Mutating a minibinder against a DUF1890 domain-containing protein

The target was a DUF1890 domain-containing protein from Methanomicrobiales.

Target sequence: MPDSQPETRYKTNEKNDPMPGSAEPKSATLLLGCPEVPVQMAIALYMAHRLQKQGTEVLATGNPSVLNLLKVSDPEKRYLPQMIVLERCIGEVVEKKGICDLCEVFAHNDASIQYAGTMRYLLPGTRLVLVVFGRAPEVLAETITFPCEKIVEKAVHNPMQLKMKINGVFGWAASRT

Starting minibinder sequence: MSPRSAKLKELVDEFKDYIDNELNPKDLESYEEYQIFRLGAKVARGENKRMLAAQLAADAAAQ

All structures and outcomes here were computed, by comparing predicted complexes, and none was measured.

Round 1. E29A, in the binder's loop, was paired with G40Y in helix 2. The starting design could not be placed reliably on the target, so neither old residue had assignable contacts. Our model estimated that the pair diminished binding, and it was dropped. The variant's placement was also uncertain, leaving no structural explanation.

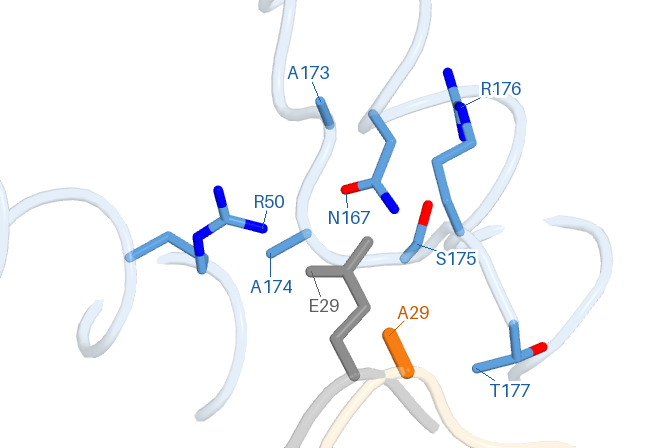
E29A near target R50 and A173 to T177, with the old side chain in gray, the new one in orange and target residues in blue. In every panel, a dashed line is a polar contact in that particular model; the text goes by what most predictions agree on, which may be fewer bonds.

Round 2. E32I replaced a helix 2 glutamate, whose partners were unknown, with a branched hydrocarbon. What it produced was weaker predicted binding, so the starting design stayed. The glutamate's polarity or greater helix propensity may have mattered, but there were no dependable contacts to check.

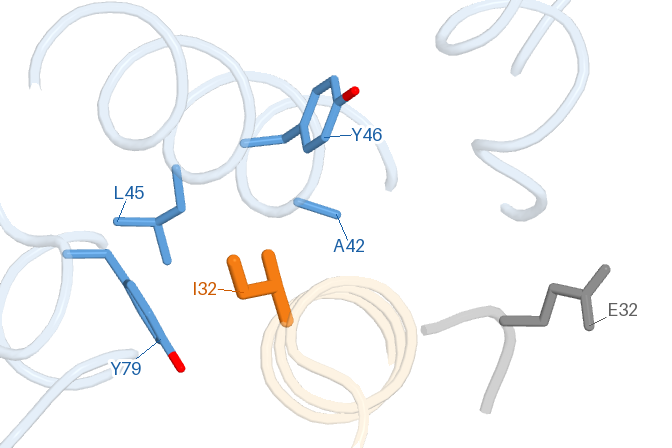
E32I near target A42, L45, Y46 and Y79, with the old binder superimposed on the new pose.

Round 3. E29W put a large aromatic in the loop, while F37M removed one from helix 2, both at sites without known contacts. The predicted effect on the binder's hold: looser. The complex remained ill defined, neither mutation could be singled out, and both were discarded.

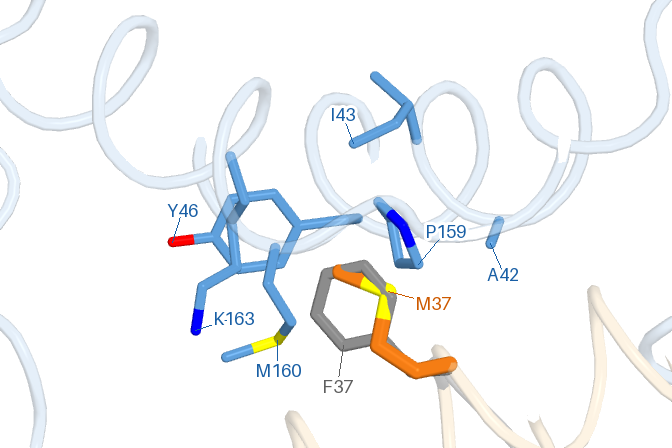
F37M with target A42, I43, Y46, P159, M160 and K163.

Round 4. G40D added a carboxylate at a helix 2 glycine whose surroundings were uncertain. The model estimated that this reduced binding, and the glycine was kept. The position may tolerate charge or added volume poorly, though no trustworthy structure showed why.

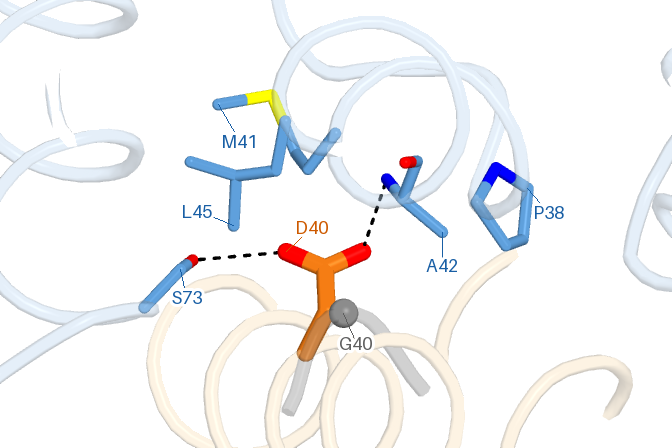
G40D with target P38, M41, A42, L45 and S73.

Round 5. L28T in the loop and E32V in helix 2 introduced short, branched side chains, again at positions with no established partners. The result was weaker computed binding, and the start remained the best design so far. No reliable contacts explained it, although both hydrophobic replacements of binder E32 had now accompanied a loss.

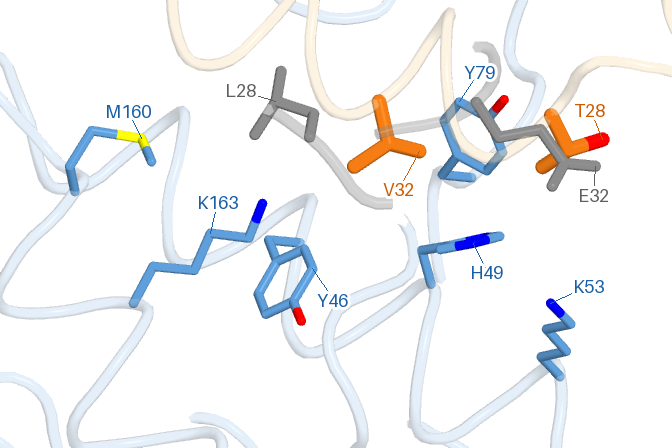
E32V and L28T with target Y46, H49, Y79, M160 and K163.

Round 6. E14G removed the side chain of a helix 1 glutamate with no assignable contacts. The predicted hold became far tighter, and this became the best design so far. The binder now had a defined position, with its G14 just grazing target H157. The long, acidic side chain had plausibly kept helix 1 from settling against that target loop.

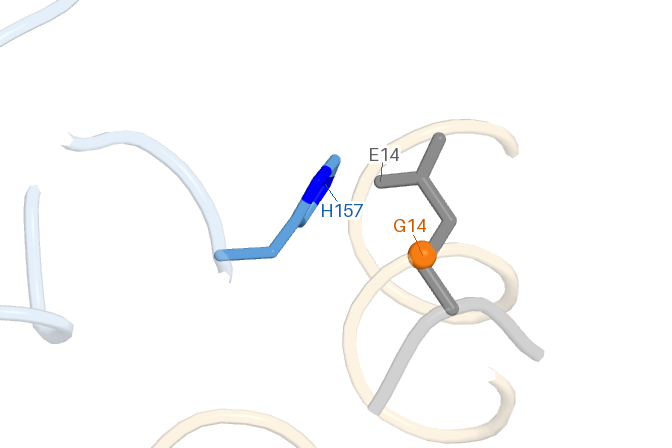
E14G beside target H157.

Round 7. L28R changed a loop leucine that lay against target M160 and K163, and E47G removed a helix 2 side chain resting on target L69. Our model estimated that binding fell sharply, and neither was kept. The binder could no longer be placed with confidence. Arginine may have been repelled by target K163, while glycine could have both cost a contact and destabilized the helix.

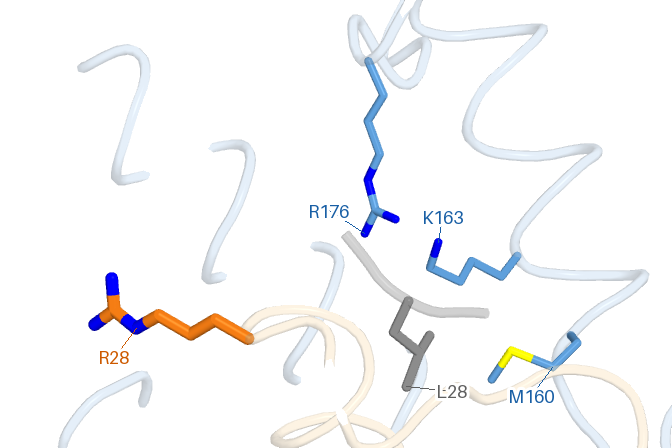
L28R near target M160, K163 and R176, with the variant superimposed on the earlier design's pose.

Round 8. L39K and E47Y both lay in helix 2, where the leucine had brushed target S73 and P75 and the glutamate had leaned on target L69. What they produced was tighter predicted binding, and both were carried forward. Binder K39 settled against target S73, and Y47 spanned target P35 and L69. Binder E32 took over from Q35 in hydrogen bonding to target Y79, while binder I36 and M51 lost contact with target A42 and E36, respectively. A broad ring covering proline and leucine is an appealing explanation, but the tyrosine was not tested alone.

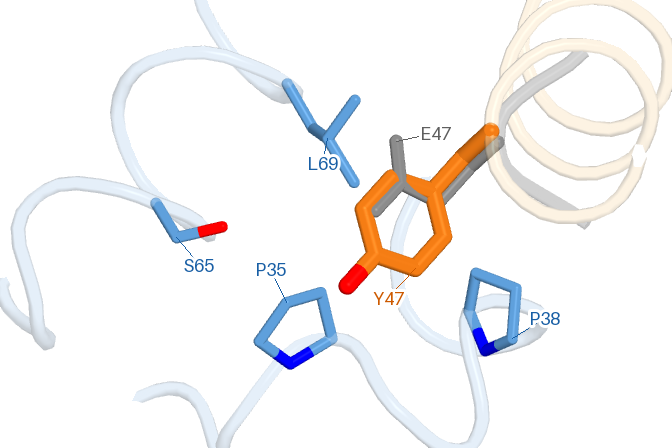
E47Y with target P35, P38, S65 and L69.

Round 9. In helix 2, I36F enlarged a residue nestled among target L45, Y46, H49 and Y79, and Y47R replaced the ring on target P35 and L69. The predicted effect on the hold: far looser, so both were rejected. Each new residue kept those neighbors, and R47 added a hydrogen bond to the backbone of target P35, though binder E32 slipped off target H49. These contacts hardly account for so large a drop; crowding by phenylalanine or charge on a nonpolar patch are possibilities.

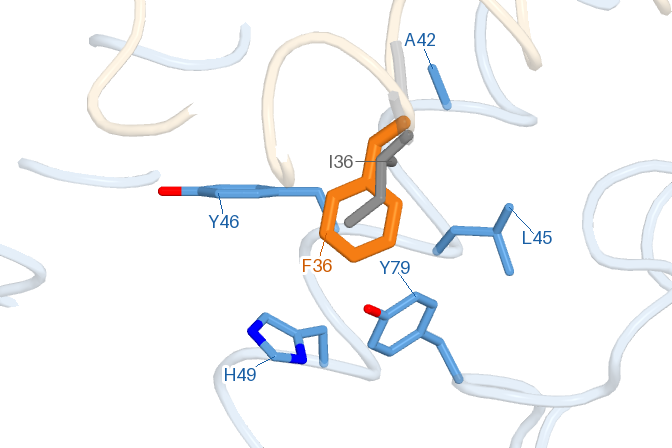
I36F with target A42, L45, Y46, H49 and Y79.

Round 10. E22R reversed the charge of a helix 1 residue hydrogen bonded to target N158. E32A trimmed the helix 2 glutamate that touched target H49 and Y79 and hydrogen bonded to the latter. The model estimated that the pair diminished binding, and both glutamates stayed. R22 only skimmed target N158, and A32 merely rested on target Y79, so the loss of either hydrogen bond could have contributed.

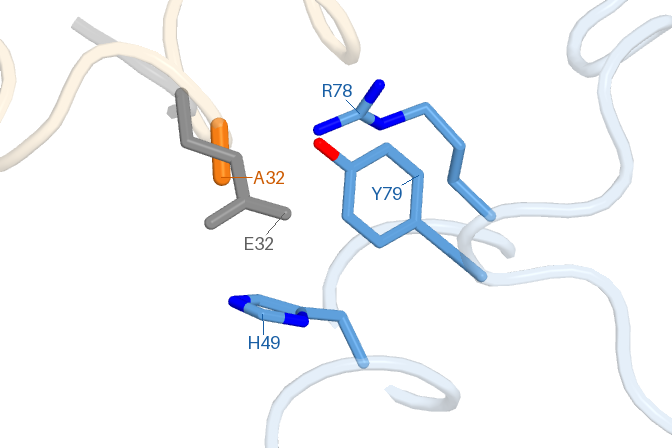
E32A with target H49, R78 and Y79.

Round 11. K7E and F15S altered helix 1, where the lysine had no persistent partner and the phenylalanine lay against target P38, V39 and H157. Together they gave tighter modelled binding and entered the best design so far. S15 made a backbone hydrogen bond with target H157. Binder R4 gained a salt bridge to target E36, and binder L11 met target E36 and P38. Helix 1 may have seated better overall, outweighing both the like charges of binder E7 and target E36 and a lost contact between binder E32 and target H49.

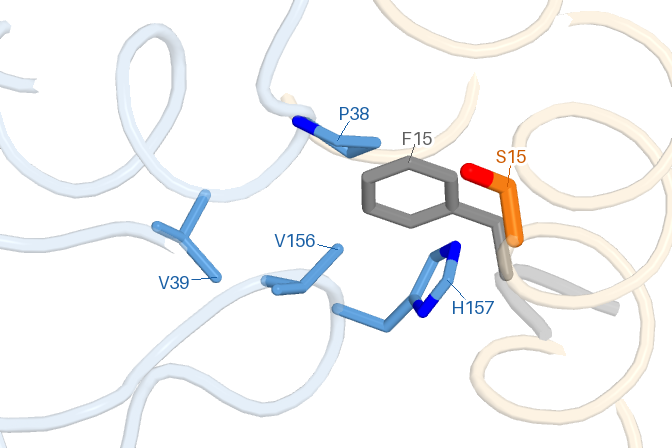
F15S with target P38, V39, V156 and H157.

Round 12. I36A cut back the helix 2 isoleucine among target L45, Y46, H49 and Y79. The predicted hold was neither clearly tighter nor looser, so isoleucine stayed. Alanine kept all those neighbors but H49, which binder E32 picked up while its hydrogen bond to target Y79 became a backbone one. Binder E33 replaced L28 against target K163, and binder L11 left target P38. Nearby residues apparently compensated for the smaller side chain.

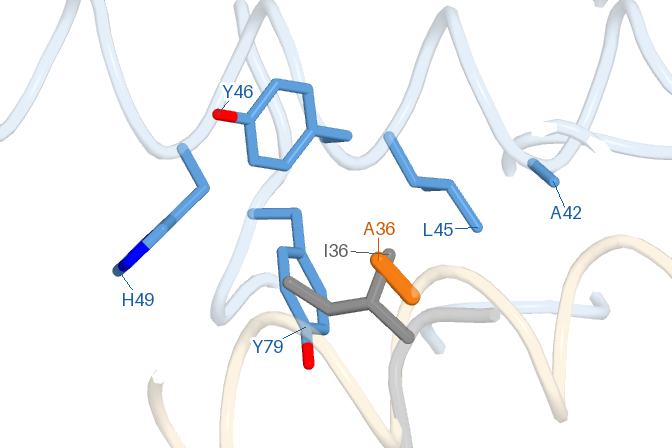
I36A with target A42, L45, Y46, H49 and Y79.

Round 13. K39L and A44T changed helix 2, where the lysine by now only brushed target S73 and P75 and the alanine sat on target P38. Our model estimated essentially no change in binding, and neither was adopted. L39 lay against target S73 and T44 stayed on target P38, amid scattered gains and losses elsewhere. Position 39 seemed not to need a charge, which pointed indirectly to the tyrosine in round 8.

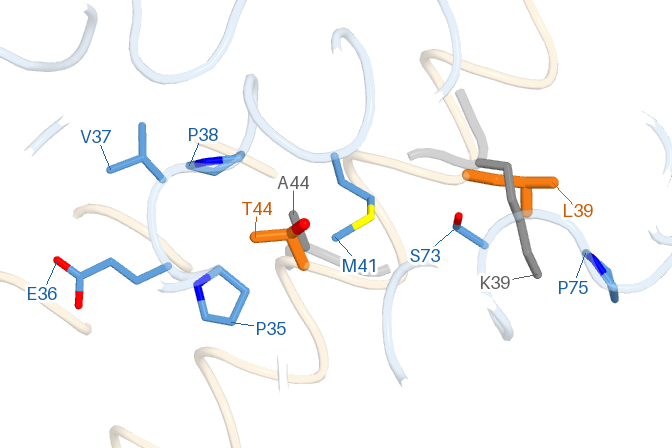
A44T and K39L with target P38, M41, S73 and P75.

Round 14. F37L shrank a helix 2 residue touching target A42, I43, Y46, P159 and K163, while A41L enlarged one a turn away that had no lasting contact. What the pair produced was tighter predicted binding, and both were kept. L37 retained only target A42, but L41 reached target P38 and A42. Binder E33 gained a salt bridge to target R50, and binder Y18 replaced E22 as the hydrogen bond partner of target N158. Redistributing hydrophobic bulk probably improved the fit against the target helix, though the two contributions were not separated.

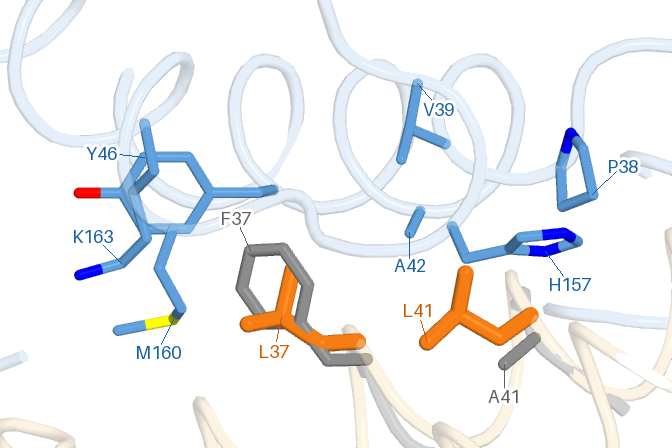
F37L and A41L with target P38, V39, A42, Y46 and K163.

Round 15. G14N replaced the helix 1 glycine grazing target H157, and G40A the helix 2 glycine lightly touching target P38, M41, A42 and L45. The computed effect on the hold: about neutral, so the glycines remained. N14 rested on target H157 and A40 on target M41 and A42. This and other added packing may have been offset as binder R4 and L11 lost their grip on target E36.

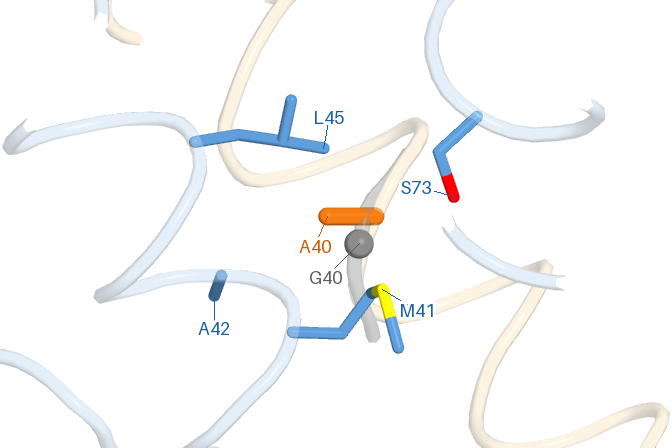
G40A with target M41, A42, L45 and S73.

Round 16. N48W replaced a helix 2 asparagine that touched target E36 and hydrogen bonded to its backbone. The model estimated that this weakened binding, and asparagine was retained. Tryptophan spread over target P35, E36 and P38, but the hydrogen bond disappeared, and binder R4 and L11 parted from target E36. Despite new contacts from binder E29 and A44, the bulky ring seemed to disrupt the polar arrangement around this target loop.

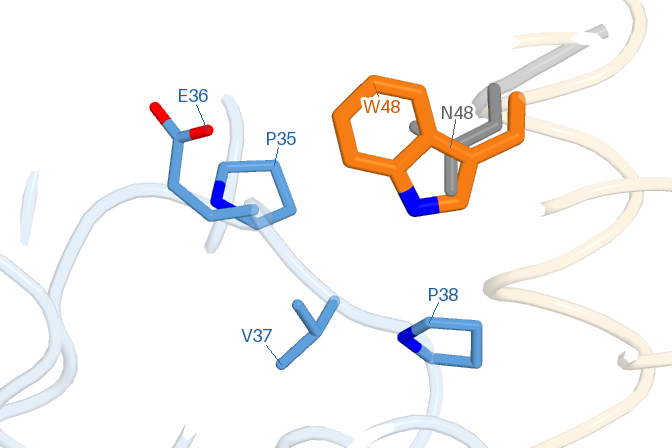
N48W with target P35, E36, V37 and P38.

The best design overall came from round 14 and carried K7E, E14G, F15S, F37L, L39K, A41L and E47Y. It was predicted to bind far better than the start, through a confidently modelled interface.

Final sequence: MSPRSAELKELVDGSKDYIDNELNPKDLESYEEYQILRKGLKVARGYNKRMLAAQLAADAAAQ

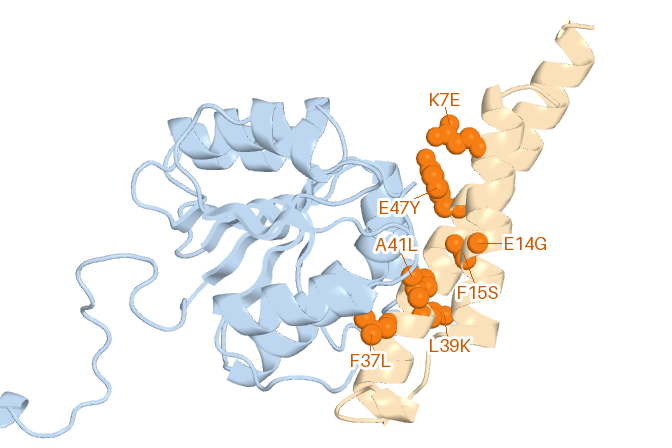
The final complex, with the target in pale blue, the binder in pale orange and side chains that differ from the start as orange spheres.

Against this target, the predictions favored a largely hydrophobic face on binder helix 2: I36 among target L45, Y46, H49 and Y79, leucines at 37 and 41 around target A42, A44 on target P38, V43 on target L69, V72 and S73, and Y47 across target P35 and L69. The loop's L28 extended this face to target M160 and K163. Alanine was tolerated at binder position 36, as were A40, L39 and T44 within paired mutations.

Around that face they favored polar partners: binder R4 and N48 for target E36, binder E32 for target Y79, binder E33 for target R50 and K163, and binder Y18 for target N158. Binder E7 paired with target R135, although it lay close to target E36. Near target H157, helix 1 did best with small residues, G14 and S15, with asparagine also tolerated at 14 alongside G40A.

Above all, the predictions argued against glutamate at binder position 14, and also against isoleucine at 32, aspartate at 40 and tryptophan at 48. The largest predicted losses came from L28R with E47G and from I36F with Y47R, so those combinations are best avoided, even though the blame within each pair remained unresolved.